The target is the bacterial immunity protein Imm1.

Target sequence: MAHTMKAYWQDLEDVVESSAARDLTLNEALNHWADGRGVQGNFFGLIDEEDYTVQFFFIDGIPDDVDDARFLQIVAVDFPVPARGGSFTVVITIGESSAWIEKAFAIGANHEHYAGLEFEPW

Starting minibinder sequence: MTKEEIVDIGENSRSYKLLEAAMKAIEKMDVKELEELRSMLKEKLQNATPAVHFLFIVVTMKLKAQ

The two are predicted to dock like this:
Amino acid sequence: MAHTMKAYWQDLEDVVESSAARDLTLNEALNHWADGRGVQGNFFGLIDEEDYTVQFFFIDGIPDDVDDARFLQIVAVDFPVPARGGSFTVVITIGESSAWIEKAFAIGANHEHYAGLEFEPW
Amino acid sequence: MTKEEIVDIGENSRSYKLLEAAMKAIEKMDVKELEELRSMLKEKLQNATPAVHFLFIVVTMKLKAQ
């Protein structure tokens, strides 16, 4: 009944590899992302039915002394496209991340449907 | 830690401790070392794990900040 995407992640030592991605509903994905630690290197990835992928990386960690982490611009949203030999990327705030996850559930993970991305050749 | 060990951690390790050590080693690298590491990571990106993608992003951003 509920729409799902395949998800993979690293939250410190809690790892689900992309090769073993698990089906999550939107609410499960939002809760998992929200409950995860904001530390550099942690990530959350989503794979749609057409095998397009979007990943969310903490490129930095949340400082101990920040009042509201939602304004920290430390999340890289990355759409790898091996067929093009690169990825499409944008850095967003933590607070913006939930809207990007919601959009991925609504329209999939094909970078062509997203605006504001920069192409990084490999 | 060597550049080869950093790439291996990205490709093969599930350990956050090792990933954290790799990030600390990257912080100490000069421009030449970063360029070499970026090139090594680039070679792995066609079939990369998310950790390799992450390390490539970090190294690329650090080079751009120079």

Every structure and binding outcome described here comes from computation, and none has been measured.

## Round 1: Q46D

What happens when Q46D puts an acid in a binder loop? Predicted binding stays about the same. Gln46 only grazes the target's Pro82, Gly85 and Trp122, so there is little to lose when Asp46 finds no lasting partner. A salt bridge from binder Arg38 to target Glu120 also disappears. The starting design remains the parent sequence, on which the next edits are made.

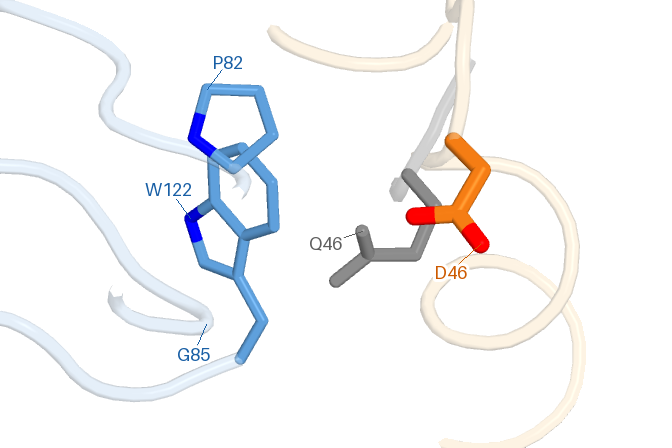
Q46D near target Pro82, Gly85 and Trp122, with the old side chain gray, the new one orange and target residues blue. These views use one predicted model apiece and draw its polar contacts as dashes; the discussion ignores those that don't recur across predictions.

## Round 2: P50I and I57L

Can helix 4 exchange one nonpolar shape for another, through P50I and I57L? The pair is predicted to weaken binding greatly. In the parent sequence, Pro50 rests on target Tyr8 and Phe43, and Ile57 on target Phe57 and Asp78. The variant cannot be placed reliably on Imm1, so its contacts are unknown. Shape may matter here, but neither edit can be blamed alone, and both are dropped.

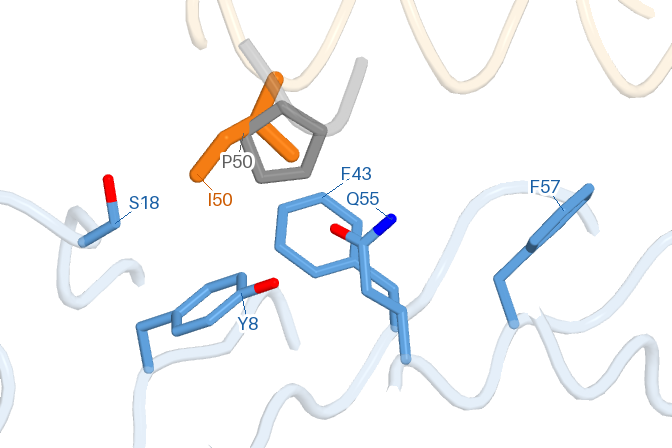
P50I beside target Tyr8, Ser18, Phe43, Gln55 and Phe57.

## Round 3: K42L

How does K42L fare in helix 3? It is expected to hurt binding. Lys42 both lies against target Trp122 and hydrogen-bonds to its backbone. Leucine keeps the packing, but its side chain cannot donate a hydrogen bond, which plausibly explains the loss. A new contact between binder Thr60 and target Glu120 does not make up for it, and Lys42 stays.

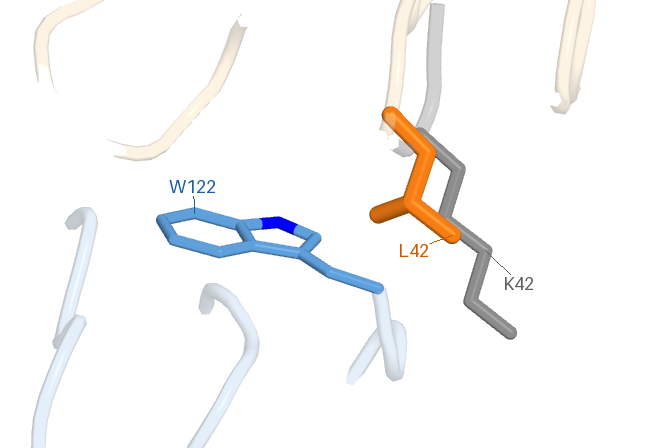
K42L next to target Trp122.

## Round 4: L19D and M23S

What if L19D and M23S make helix 2 more polar? This variant is predicted to bind far more weakly, and no trustworthy arrangement of the complex emerges. Leu19 and Met23 originally cover target Gly41 and Gln40, respectively. Burying a charge or shortening a side chain could spoil that cover, though the round cannot separate these effects. Neither edit is kept.

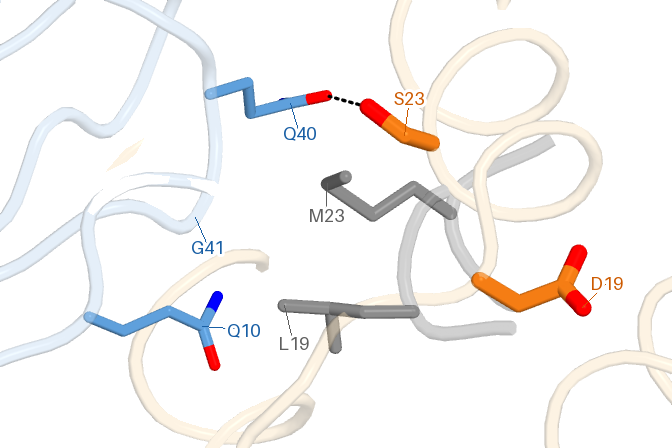
L19D and M23S with target Gln10, Gln40 and Gly41.

## Round 5: R14T

What does R14T, in a binder loop, do? It is predicted to strengthen binding greatly. Arg14 packs against target Glu17 and forms a salt bridge with it. Thr14 gives up the bridge, but touches both Val15 and Glu17 of the target and makes a backbone hydrogen bond to its Gln10. The loop may sit better against this strand, which could outweigh a charge pair.

Elsewhere, binder Tyr16, Gln46 and Phe56 gain packing on target Gly41, Trp122 and Glu120, respectively, while binder Lys42 and His53 lose hydrogen bonds. R14T enters the parent sequence.

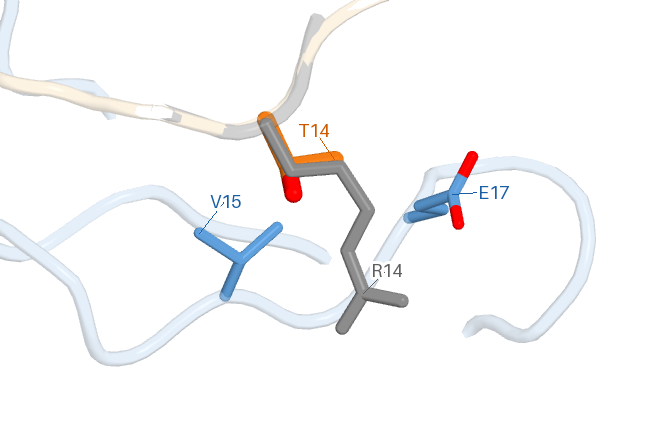
R14T alongside target Val15 and Glu17.

## Round 6: A51R and V58L

Is there room in helix 4 for the larger side chains of A51R and V58L? Together they are computed to be favorable. Ala51 hardly reaches target Phe43, whereas Arg51 packs against it, hydrogen-bonds to target Gln10 and forms a salt bridge with target Glu17. Leu58, like the valine before it, only brushes target Gln40 and Ile59.

The contacts point to arginine as the likelier contributor, although it is not tested alone. Binder Tyr16 and Phe54 give up some packing, and both edits are carried forward.

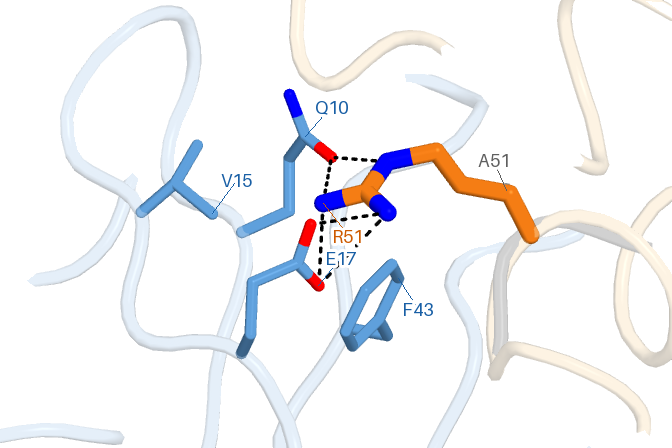
A51R among target Gln10, Val15, Glu17 and Phe43.

## Round 7: H53F

Does a nonpolar ring, introduced by H53F, make a difference in helix 4? The binding prediction hardly moves. His53 packs against target Phe57 and Trp122, and phenylalanine keeps both while adding target Pro80. Binder Phe54 regains target Gln40, but binder Arg51 slips off target Phe43. Either ring seems to fill the site, and the parent sequence keeps histidine.

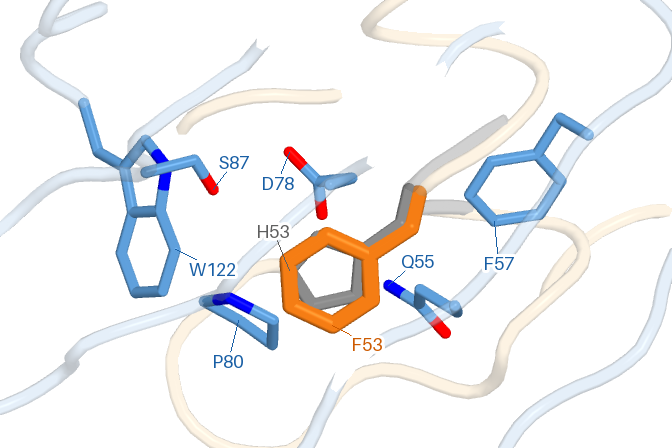
H53F surrounded by target residues including Phe57, Pro80 and Trp122.

## Round 8: K17I and L19F

What follows from K17I and L19F in helix 2? The pair is computed to be neutral. Binder residue 17 bonds to target Glu13 through its backbone, which isoleucine can do as well as lysine, and Phe19 covers target Gly41 as leucine does. Other contacts shift both ways: binder His53 gains a hydrogen bond to target Gln55, for instance, while binder Lys64 loses a salt bridge to target Glu118. Neither edit is adopted.

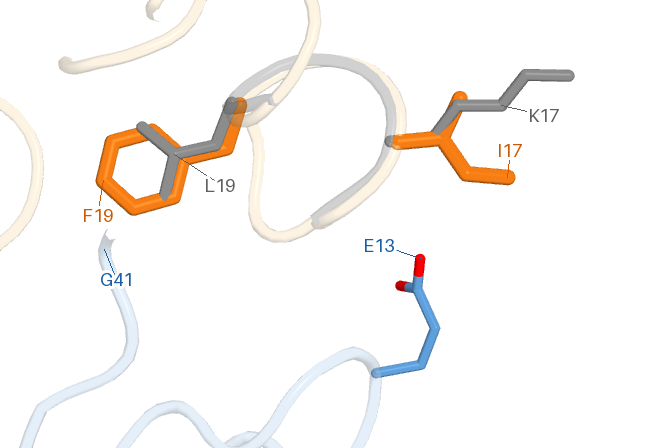
K17I and L19F near target Glu13 and Gly41.

## Round 9: L45M, F54L and F56M

What comes of making L45M in helix 3 while removing two rings from helix 4 with F54L and F56M? The result is predicted to bind more tightly. The partners change little: Met45 and Met56 still lie against target Trp122, and Leu54 against target Gly41 and Phe57, although Met56 lacks the old ring's contact with target Glu120.

Around them, binder Arg38 and Gln46 gain hydrogen bonds to the backbones of target Pro121 and Pro82, respectively, and binder His53 reaches target Pro80. Binder Arg38 and Lys64 each lose a salt bridge. More flexible side chains may let the helices settle better, but no single edit can take the credit. All three join the parent sequence.

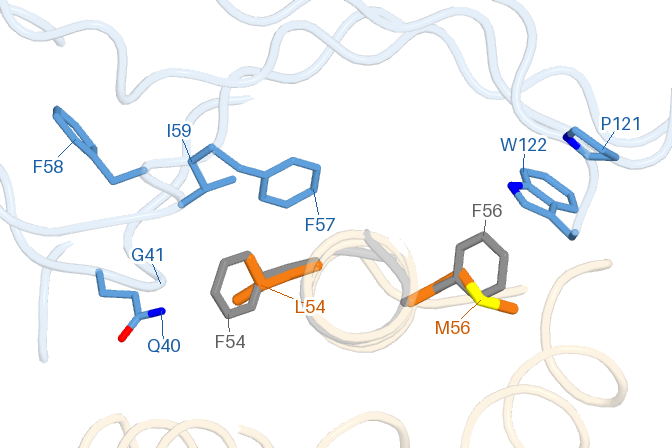
F54L and F56M with target residues including Gly41, Phe57, Pro121 and Trp122.

## Round 10: K17M

Does it matter if K17M removes a positive charge from helix 2? No real change in binding is expected. Met17 retains the backbone hydrogen bond to target Glu13, as isoleucine does in round 8, suggesting that the main chain does the work here. Lys17 stays.

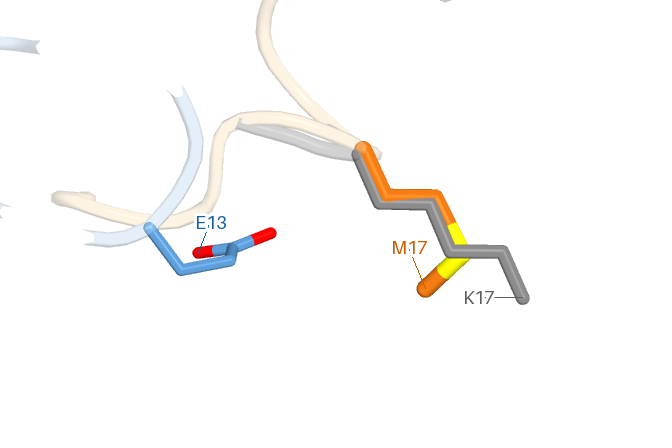
K17M beside target Glu13.

## Round 11: T14Y

How does the loop take the bulky ring of T14Y? Predicted affinity is about level with that of the parent sequence. Tyr14 makes the same backbone hydrogen bond to target Gln10 and rests on the same Val15 and Glu17. Small size therefore seems an unlikely explanation for threonine's advantage over arginine. Thr14 is retained.

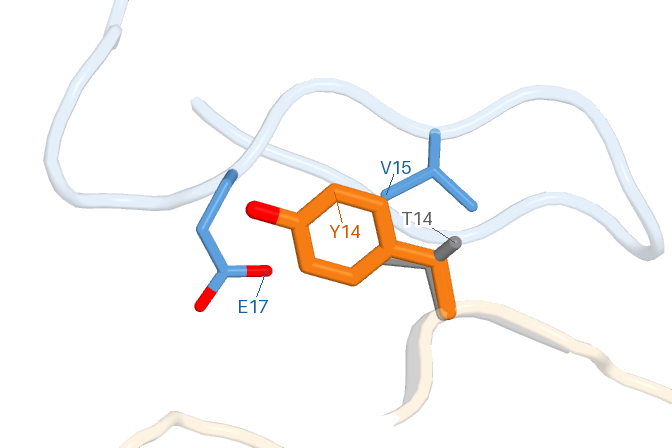
T14Y against target Val15 and Glu17.

## Round 12: Q46Y and L54V

What if Q46Y enlarges a loop residue while L54V shortens one in helix 4? The combination is computed to be unfavorable. Tyr46 loses glutamine's hydrogen bond to the backbone of target Pro82 and merely skims that residue. Val54 still meets target Phe57 but no longer reaches target Gly41. Either loss could account for the outcome, and both edits are set aside.

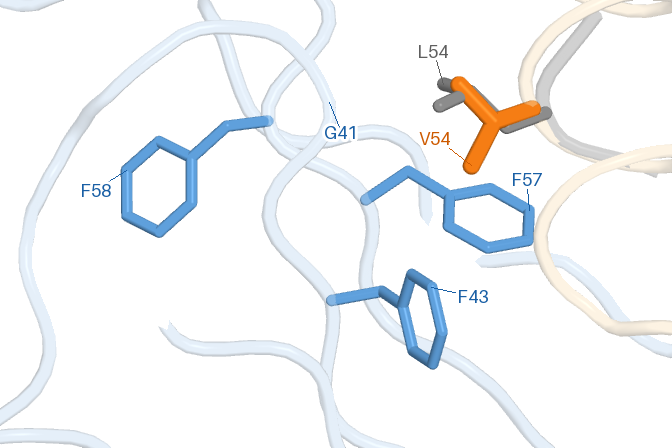
L54V near target Gly41, Phe43, Phe57 and Phe58.

## Round 13: D8N, H53Y and M61Q

How do D8N in helix 1 and H53Y and M61Q in helix 4 add up? They leave predicted binding much as it is. Binder residue 8 has no stable contact in either form. Tyr53 keeps histidine's packing on target Phe57, Pro80 and Trp122 and adds target Gln55, while Gln61 largely loses methionine's contact with target Ile59. A gain and a loss may cancel, or both may be small. The parent sequence stands.

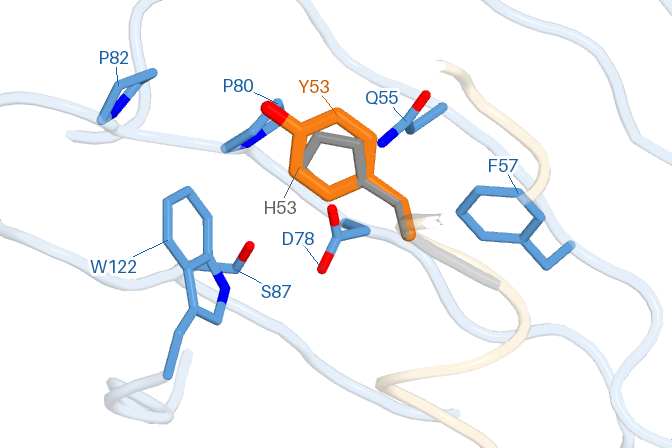
H53Y amid target residues including Gln55, Phe57, Pro80 and Trp122.

## Round 14: G10A and L54F

What happens when L54F restores a ring, alongside G10A in helix 1? Binding is expected to be about as strong as before. Neither Gly10 nor Ala10 engages Imm1 steadily. Phe54 holds target Gly41 and Phe57 and adds target Gln40, but binder Met23, Arg51 and Leu58 each lose a packing contact. The ring may gain surface at their expense, and neither edit is taken up.

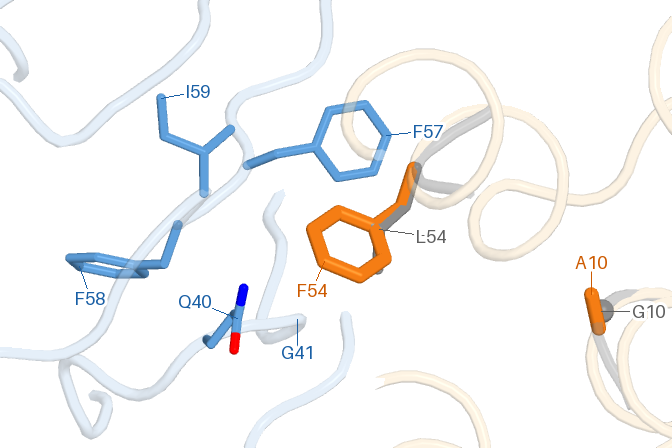
L54F and G10A, with target Gln40, Gly41, Phe57, Phe58 and Ile59.

## Round 15: Y16R

Can arginine stand in for tyrosine in helix 2, as in Y16R? The edit is predicted to neither help nor hurt. Arg16 preserves the packing on target Leu12 and the hydrogen bond to the backbone of target Gln40. It leaves target Val39, and packs on target Glu13 in place of a backbone hydrogen bond. Binder Thr14, Lys17 and Leu19 also lose contacts, and the structure does not explain why this costs so little. Tyr16 remains.

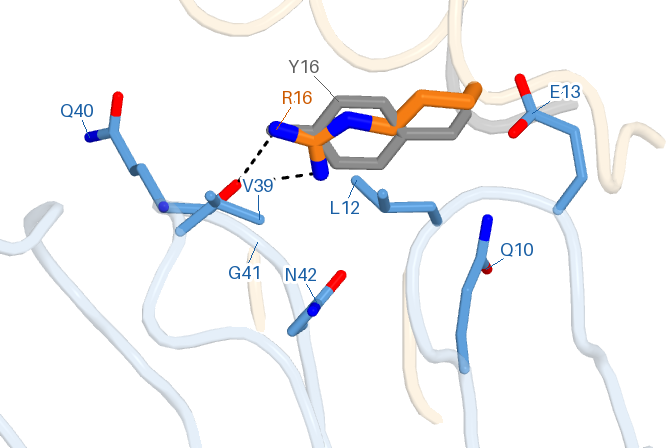
Y16R with target residues including Leu12, Glu13, Val39 and Gln40.

## Round 16: T14K, M56W and M61I

What is the effect of T14K in the loop with M56W and M61I in helix 4? Computed binding is essentially unchanged. Lys14 keeps threonine's contacts, including the backbone bond to target Gln10, so positive charge alone seems not to explain arginine's poorer showing there. Trp56 still lies on target Trp122, and Ile61 on target Ile59. Binder Lys64 gains a salt bridge to target Glu118 as binder Arg38 loses its bond to target Pro121. None of the edits is kept.

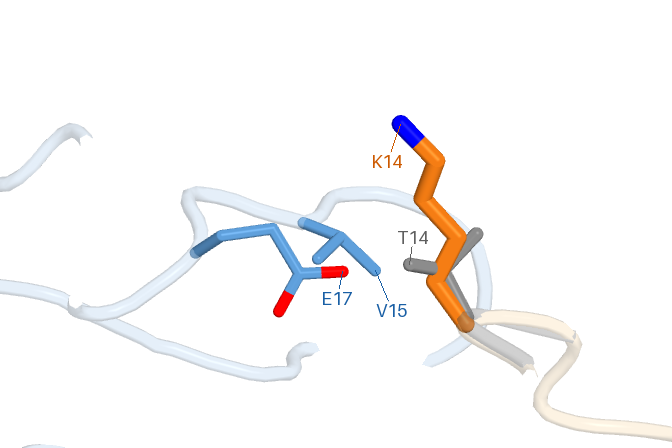
T14K next to target Val15 and Glu17.

## Round 17: S39E and L54F

Does L54F behave differently when paired with S39E in helix 3? Again the predicted effect is neutral. Binder residue 39 has no persistent partner as serine or glutamate. Phe54 covers target Gly41 and Phe57 just as leucine does, and binder Leu58 once more loses target Ile59. The two reversals suggest that F54L alone does not account for round 9. The parent sequence is unchanged.

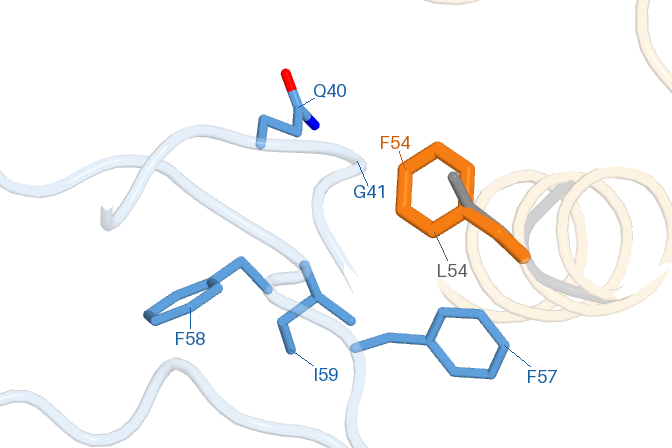
L54F beside target Gln40, Gly41, Phe57, Phe58 and Ile59.

## Round 18: L58I

Does moving a side-chain branch with L58I matter in helix 4? The variant is predicted to bind about equally well. Leu58 by now packs against target Ile59, whereas Ile58 makes only a glancing contact with target Gln40. That packing appears dispensable, though leucine stays.

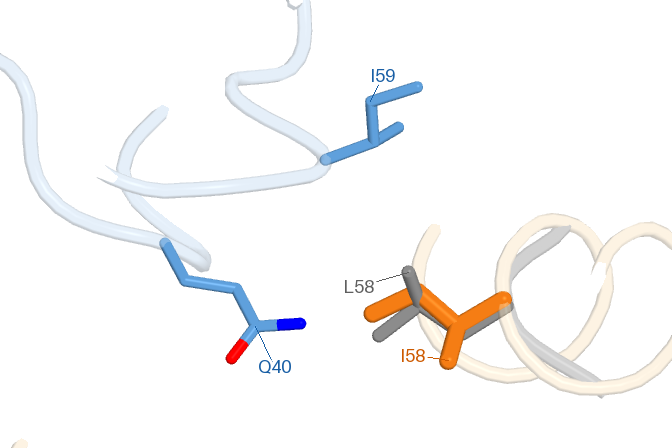
L58I near target Gln40 and Ile59.

## Round 19: E27L, M56Q and K64R

What about E27L in helix 2, with M56Q and K64R in helix 4? These edits are computed to make little difference. Leu27 loses glutamate's faint contact with target Gln40, and Arg64 preserves lysine's salt bridge to target Glu120. Gln56 only grazes target Trp122, where methionine packs, and binder Arg38 loses its bond to target Pro121. The contacts leave unexplained why these losses are tolerated. The edits are not carried forward.

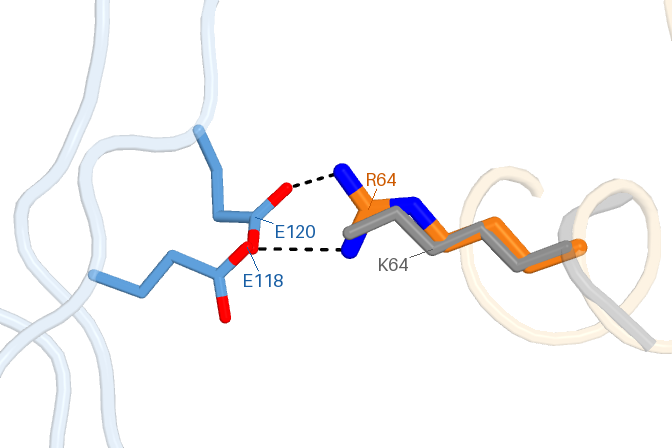
K64R with target Glu118 and Glu120.

## What Imm1 wants from a binder

The best design in the series is the parent sequence from round 9. It carries R14T, L45M, A51R, F54L, F56M and V58L, and is predicted to bind far more tightly than the start.

Final sequence: MTKEEIVDIGENSTSYKLLEAAMKAIEKMDVKELEELRSMLKEKMQNATPRVHLLMILVTMKLKAQ

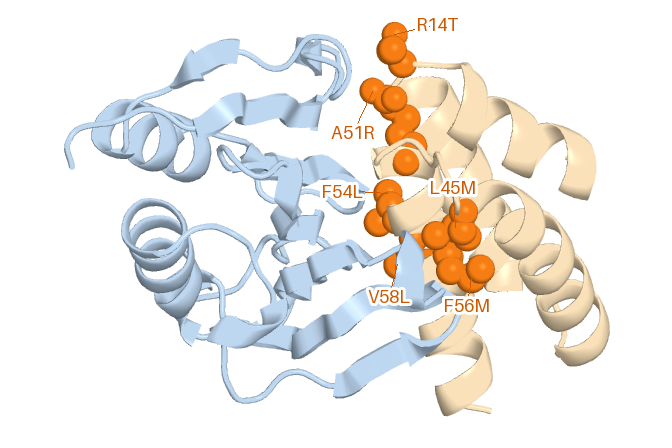
The whole final complex, with the target pale blue, the binder pale orange and side chains that differ from the start as orange spheres.

Along the target's Gln10, Val15 and Glu17, the predictions favor a binder residue 14 that packs and makes a backbone hydrogen bond, as threonine, tyrosine and lysine do and the starting arginine does not. They also favor binder Arg51, introduced together with Leu58, whose long, charged side chain reaches target Gln10, Glu17 and Phe43.

Across the target's Gly41, Phe43 and Phe57, the preference is for nonpolar cover from binder Leu19, Met23, Pro50 and Ile57, with leucine or phenylalanine at 54 and a ring at 53. Around target Trp122 and Pro82, the favored design combines packing from binder Met45 and Met56 with hydrogen bonds from binder Lys42 and Gln46 to the target backbone. Binder positions 17, 56, 58 and 61 appear more forgiving, and arginine can serve at 16 or 64.

The predictions argue against K42L and the pairing of Q46Y with L54V, and most strongly against P50I with I57L and L19D with M23S. Extra contacts alone often bring no predicted gain, so an edit is best judged together with what its neighbors give up.